# A minibinder on the helices and strand of a ketoreductase domain

The surface we are covering has two parts. A helical stretch displays the large hydrophobic side chains of Y134, F138, W146 and L153, and beside it a strand running through V171 and T173 offers backbone for hydrogen bonding. Both belong to our target, a ketoreductase (KR) domain-containing protein from Xylariales.

Here is the target: MATASLEAANLFNVKGLVAVITGGGSGLGLMMAHALALNGAHKVYIIGRRQSVLEAASKSVPTNNIIPIVGDVLSKDSLASAVSQITSDVGYINIFIANSGIGGPQAALSKPLPPNSTLQDFIQSWSSVSIEEYEKTFELNVSAVWFSIMAFLPLLEKGNEKGNVAQRSQVLTTSSIAGFNGMAPSYRI

And here is the starting 66-residue minibinder: MLRIKTPDNELEVHVEELPGGMAIFQSIIRAPDIVITKTFEALASPEDRFIELAIENFEEFVEARS

Backbone model:
């Protein structure tokens, strides 16, 4: 029985790790890229739509191991191009972090309410989103993440063969819910 | 929680309700050589659709590796 899991000590010892982070040019994705890059990762590829944001992110660490790739995770051709670039550069990855999402009615729900807002104001704000529009946006986000995982799967398999790190290749997803994590009180009615 | 096992792979699906009608949706595919963890924080209303997609994605994962 394997009791070995992804321990905190293994996460902190990321020497030689090759990572890909979508949405890695800003916010939580950039924080993760910094953590890996400054703690000995071999390369951290960050994928995003805006070249200037990615370039600033790559220059934000002195280690020169954050590598920008311009790409759109909603485009299968763009995903294939990113995979091809990484294949030509290193030929494997050990971790893929899907941190990007599709904007939509969900973004309105994440905005903080004004000061002096009441519970009724919160309920009103939440109720303004069409359930059908929200569900379609949610489904697109789930599917887009899945397509990106499948696109990078061959590089992750090559990572398992490489032997550069003790950890097996992994896929993680993250989502940013700013209104949930720090702003929303418990509203259990 | 939903769990589906094949000889080499396992899918787990979790949905945790949160205040304000939100939920954490998580699916975990475990294979001998890789663990795929997907986590989404969103309104709880699309729970059934998330589960359907998790199952479809798992079936696609298993087929691609057979």
């Amino acid at each position: 029985m394997a009791t070995a899991s992804l321990e905190a000590a293994n996460l902190f010892n990321v020497k030689g790790l090759v990572a890909v982070i979508t949405g890695g040019g800003s916010g939580l994705g950039l924080m993760m890229a910094h953590a890996l890059a400054l703690n000995g990762a071999h390369k951290v590829y960050i994928i995003g739509r805006r070249q200037s944001v990615l370039e600033a992110a790559s220059k934000s660490v002195p280690t020169n191991n954050i590598i920008p790739i311009v790409g759109d995770v909603l485009s299968k051709d763009s995903l294939a191009s990113a995979v091809s670039q990484i294949t030509s550069d290193v030929g494997y990855i050990n971790i893929f972090i899907a941190n990007s999402g599709i904007g939509g009615p969900q973004a309105a729900l994440s905005k903080p309410l004004p000061p002096n807002s009441t519970l009724q104001d919160f309920i009103q704000s939440w109720s303004s989103v069409s359930i059908e529009e929200y569900e379609k946006t949610f489904e697109l986000n789930v599917s887009a993440v899945w397509f990106s995982i499948m696109a990078f799967l061959p590089l992750l398999e090559k990572g398992n063969e490489k032997g550069n790190v003790a950890q097996r290749s992994q896929v993680l997803t993250t989502s940013s819910i700013a209104g949930f994590n720090g702003m929303a009180p418990s509203y259990r009615i | 929680m939903l769990r589906i096992k094949t000889p080499d792979n396992e899918l787990e699906v979790h949905v945790e309700e949160l205040p304000g009608g939100m939920a954490i949706f998580q699916s975990i595919i475990r294979a001998p050589d890789i663990v795929i963890t997907k986590t989404f924080e969103a309104l709880a209303s699309p729970e059934d659709r998330f589960i359907e997609l998790a199952i479809e994605n798992f079936e696609e994962f298993v087929e691609a590796r057979s």

The binder pairs its fourth strand with the target's strand and lays its helix against the hydrophobic stretch. All structures and binding effects here are computed, and none is measured. Each variant is compared with the parent, the best design so far. Residues numbered above 100 are the target's, and the rest are the binder's.

## The binder's sheet and its surroundings

We begin with P32Y, which ranks worse. The binder's P32 sits in a loop and only grazes the target's R168, yet with tyrosine the complex cannot be placed reliably. Proline may matter more for shaping the turn than for touching the target.

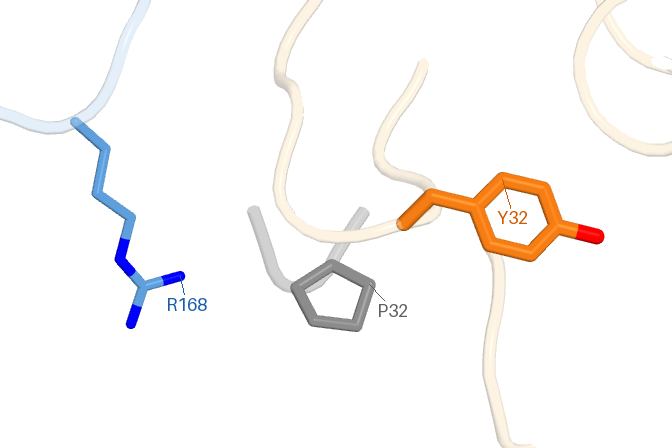
P32Y laid onto the parent's pose near R168, with the old side chain gray, the new one orange and target residues blue. Only one of the repeated predictions is pictured each time, with dashes for its possible hydrogen bonds; the discussion ignores those that don't recur across predictions.

With F25I, computed binding goes down sharply. F25, on the third strand, rests against the target's F138, while the variant has no dependable pose. Isoleucine is hydrophobic too, but probably cannot replace the reach and flat face of the ring.

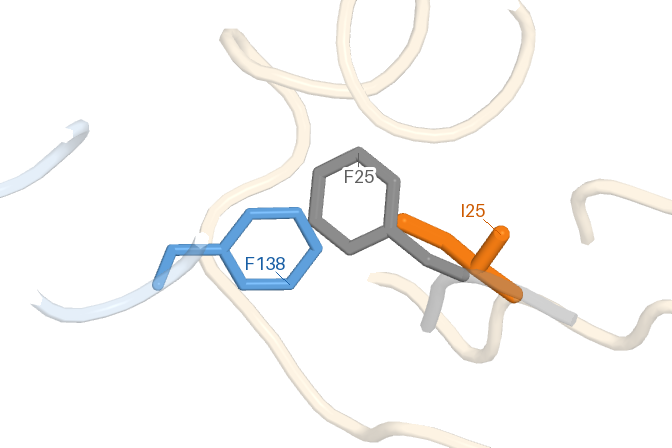
F25I beside the target's F138.

A42I is inferior by the score. The alanine, on the fourth strand, also touches F138. Isoleucine holds no steady contact, the binder shifts, and its F25 and P46 both lose F138. The likely lesson is that this spot has room for little more than a methyl group.

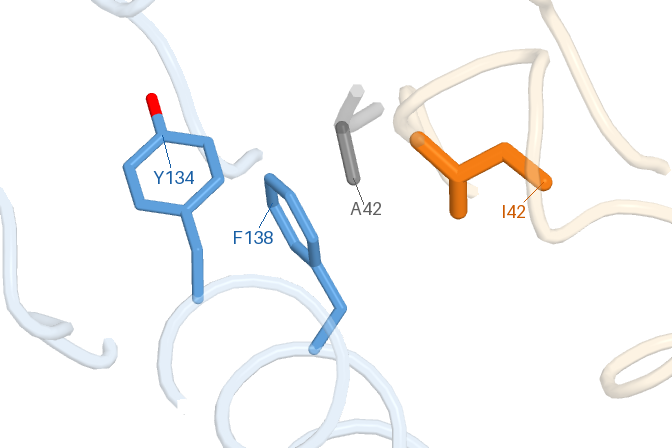
A42I with the target's Y134 and F138.

Next come L43A and N57R together, and the pair ranks far worse. In the parent, L43 on the fourth strand lies against Y134, and N57 on the helix against W146. The variant yields no trustworthy pose, and we cannot divide the blame from this result alone.

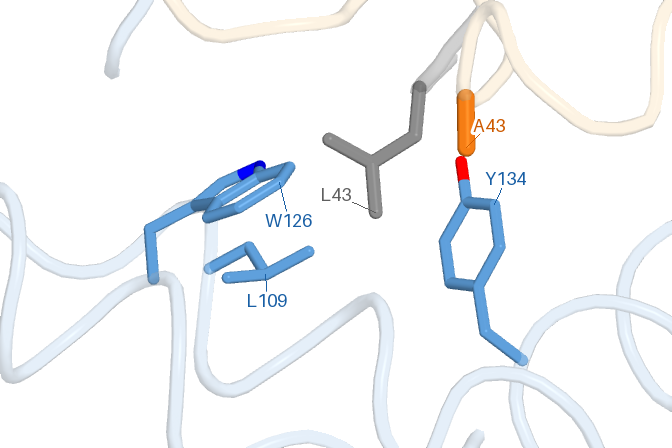
L43A laid onto the parent's pose, with the target's L109, W126 and Y134.

P19V leaves computed binding about level. Neither proline nor valine at this second-strand position keeps steady contact with the target, which may explain the tolerance. The binder's F50 loses V142, at no evident cost.

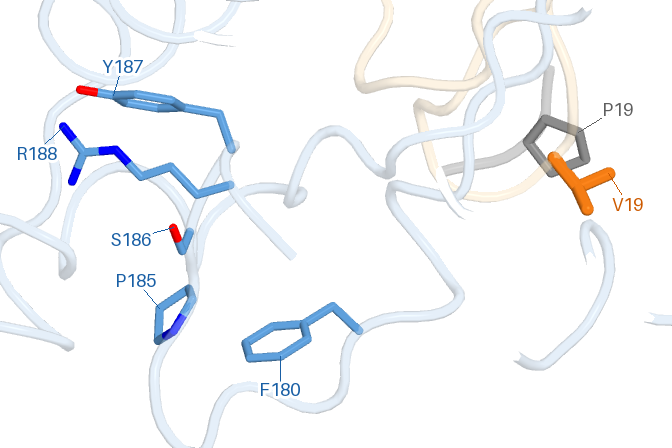
P19V with the target's F180, P185, S186, Y187 and R188.

Now we take L43A alone, and it ranks worse. Alanine keeps both the backbone hydrogen bond to Y134 and the contact with that residue, but presumably buries less surface than leucine. The drop is milder than for the pair, suggesting that N57R added harm there.

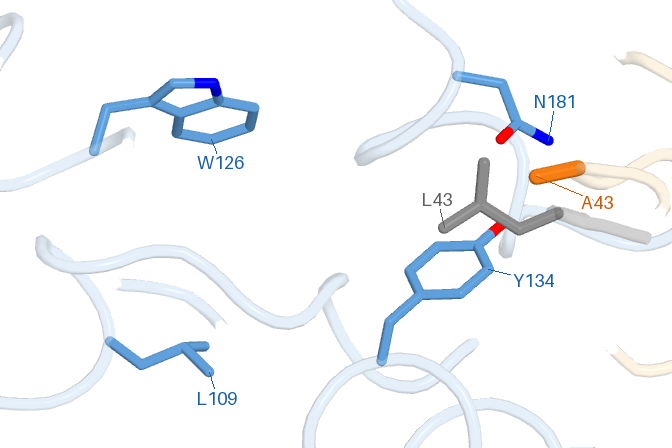
L43A among the target's L109, W126, Y134 and N181.

## Along the helix and the fourth strand

Computed binding goes down with N57M. Methionine keeps asparagine's contact with W146 and also reaches V142, while the binder's R49 stops nestling against E139. An added hydrophobic contact, then, need not improve the interface as a whole.

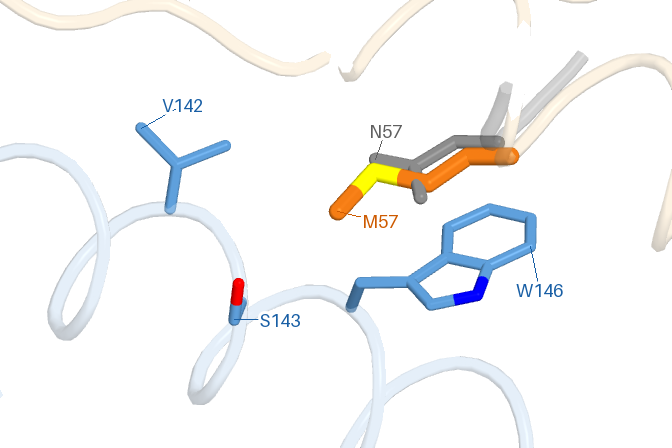
N57M with the target's V142, S143 and W146.

The combination of T37V and E41A is far inferior by the score. Both positions are on the fourth strand, where T37 makes backbone hydrogen bonds with V171 and T173, and E41 brushes S175, I177 and N181. The variant has no reliable pose. Valine and alanine could still make backbone bonds, so the old contacts do not explain this, and neither change is isolated.

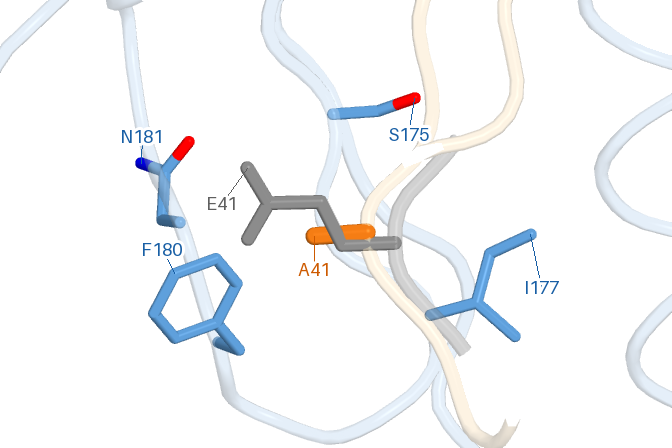
E41A near the target's S175, I177, F180 and N181.

S45D ranks worse. The serine, in the loop before the helix, lightly touches I131, Y134 and E135, whereas aspartate finds no lasting partner. Elsewhere the binder's K38 loses W146 and F50 loses V142. Repulsion from the acidic E135 is a plausible cause.

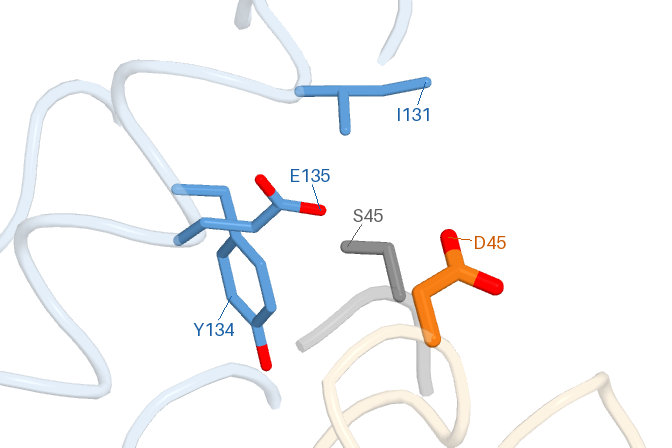
S45D near the target's I131, Y134 and E135.

For E41R, the score is essentially unchanged. Glutamate only skimmed the target, while arginine leans on S176 and makes a backbone hydrogen bond with I177. Even with new contacts and a reversed charge, we see no predicted gain.

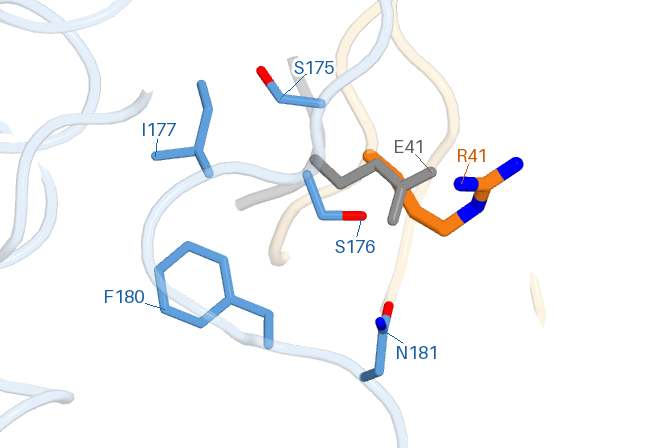
E41R with the target's S175, S176, I177, F180 and N181.

## Around W146 and the strand pairing

N57K sends computed binding steeply down. Asparagine lay against W146, and with lysine the model no longer settles on a convincing pose. Taken with the arginine pair, this suggests that positive charge is poorly suited to this largely hydrophobic spot.

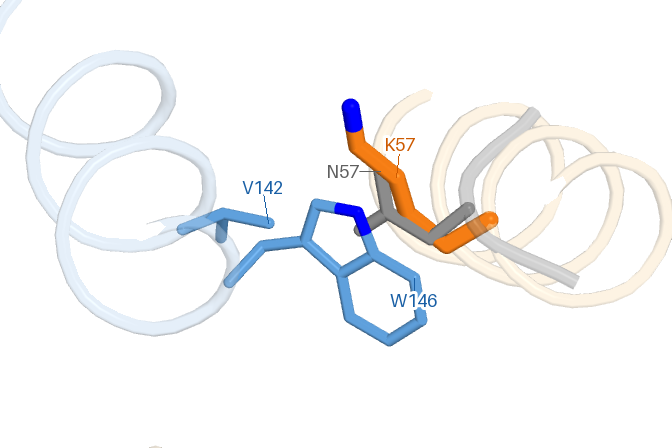
N57K beside the target's V142 and W146.

K38Q ranks better and becomes the parent. From the fourth strand, lysine touched W146, I149 and T173. Glutamine keeps I149 and T173 but releases W146, which now forms a hydrogen bond with the binder's N57. A neutral amide is probably easier to bury among these residues than a charged amine.

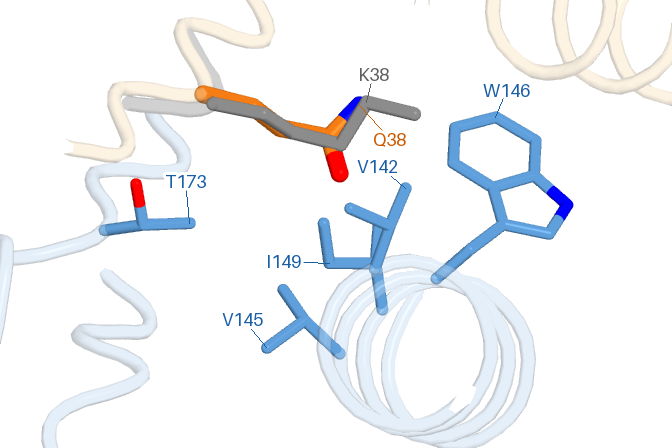
K38Q among the target's V142, V145, W146, I149 and T173.

Against this new parent, A31F is far inferior by the score. A31, on the third strand, makes a backbone hydrogen bond to R168, and the phenylalanine variant cannot be positioned with confidence. The ring may crowd the binder's own fold, though the contacts cannot tell us.

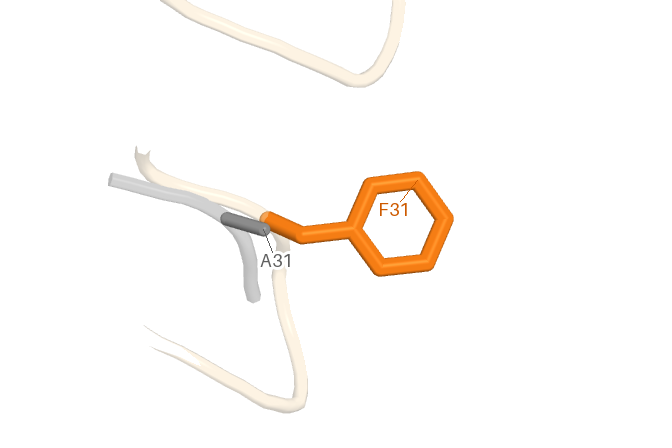
A31F, with no target residue close enough to be drawn.

E60P also ranks far worse. Glutamate, in the helix, hydrogen bonds to W146 and touches M150, and proline does neither. The binder's F61 loses L153 and R65 loses its salt bridge to E157. New contacts, a salt bridge from D33 to R168 and P46 against Y134, do not compensate. Proline lacks the backbone NH a helix needs, so it probably distorts this whole end.

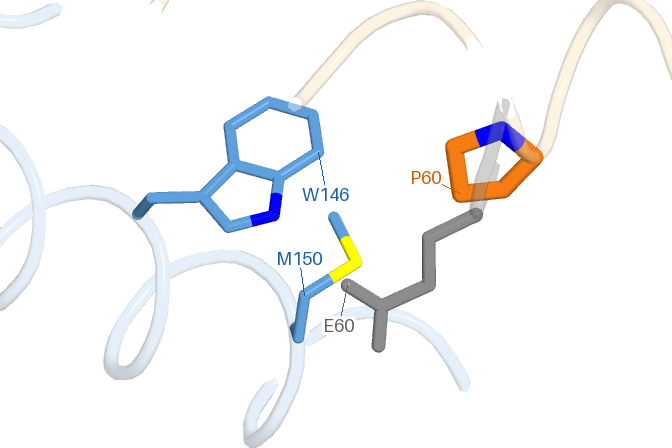
E60P with the target's W146 and M150.

Computed binding goes down a long way with F61E. The phenylalanine spans W146 and L153 from the helix, but glutamate reaches only W146. We have traded a ring for a charge on a hydrophobic patch, where shedding water is likely to be costly.

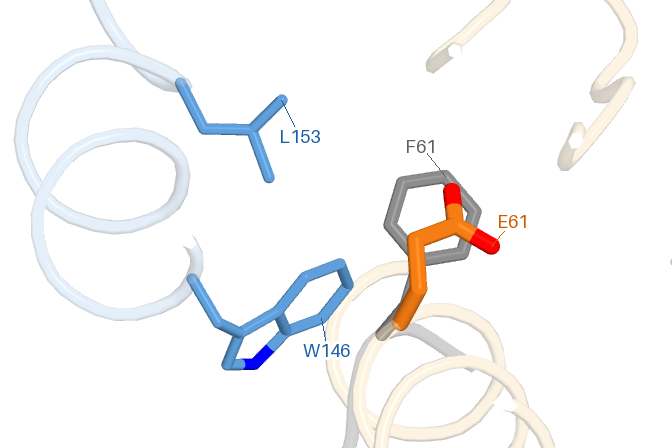
F61E beside the target's W146 and L153.

V35T and N57Q, made together, are superior by the score, and both are carried forward. Threonine preserves valine's backbone pairing with V171. Glutamine stays against W146, although the hydrogen bond that asparagine made is gone. The binder's I36 also gains W146, and P46 gains Y134. The fit may be closer overall, but we cannot credit either change alone.

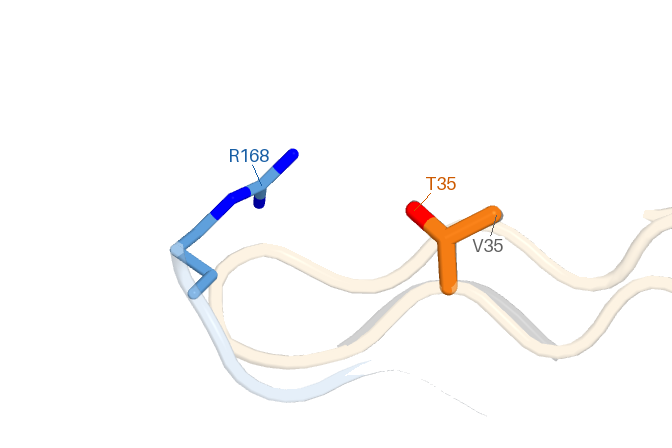
V35T near the target's R168.

## From Y134 across to T173

P46L ranks better, giving us a new parent. In the loop before the helix, leucine touches the same residues as proline did: Y134, E135 and F138. The partners alone therefore do not explain the gain. Perhaps the larger side chain covers the aromatic rings more fully, or the loop settles more easily without proline.

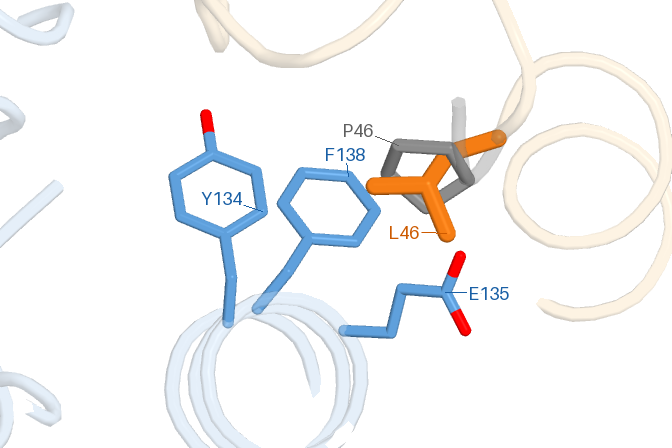
P46L against the target's Y134, E135 and F138.

With Q38N, computed binding goes down. Asparagine keeps T173 and adds a hydrogen bond to it, but, being one methylene shorter, it no longer touches I149. That reach seems to be worth more than the new bond, and glutamine stays.

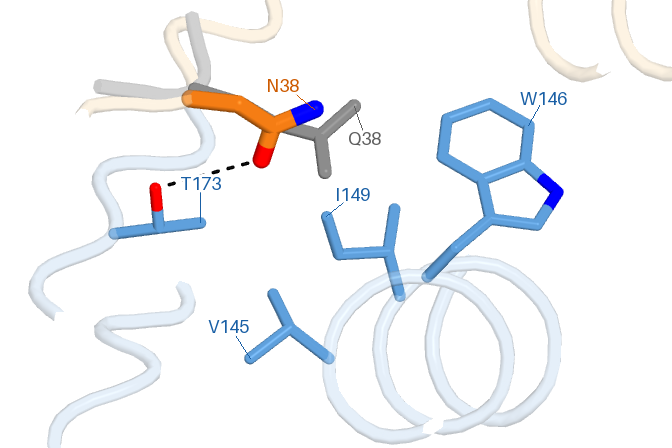
Q38N with the target's V145, W146, I149 and T173.

## What this surface asks of a binder

The best design carries V35T, K38Q, P46L and N57Q. It ranks far better than the start, and its predicted interface is confident.

Its sequence is: MLRIKTPDNELEVHVEELPGGMAIFQSIIRAPDITITQTFEALASLEDRFIELAIEQFEEFVEARS

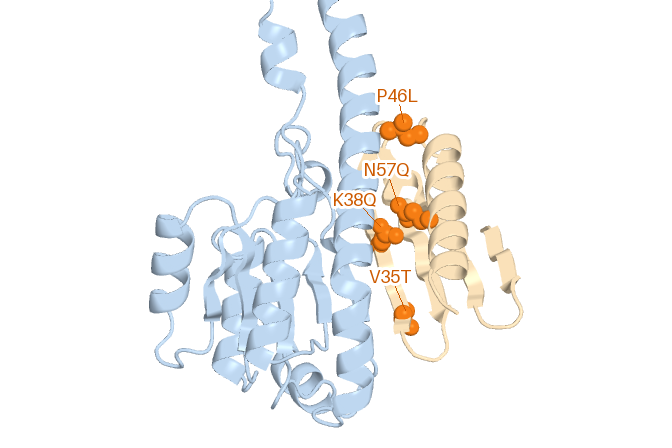
The final complex, with the target pale blue, the binder pale orange and side chains that differ from the start as orange spheres.

The predictions favor a binder that pairs its backbone, at positions 35, 37 and 39, with the target's V171 and T173 while covering the hydrophobic helical face. Around Y134 and F138, they favor an aromatic ring at binder position 25, a small residue at 42, and leucines at 43 and 46. The binder's F40 and L53 cover the middle near V142, and R49 and R65 form salt bridges with E139 and E157, although none of these four was varied.

Around W146 and I149, the preference is for a neutral side chain with glutamine's reach at 38, an amide at 57, a helix-compatible hydrogen bonding partner such as glutamate at 60, and phenylalanine at 61 to extend to L153.

The predictions argue against charge on that patch, especially lysine at 57 or glutamate at 61, and against aspartate at 45 near the target's E135. They also disfavor proline within the helix and added bulk at 31, 32 or 42. On this surface, side chains of fitting size and charge appear to matter more than simply adding contacts.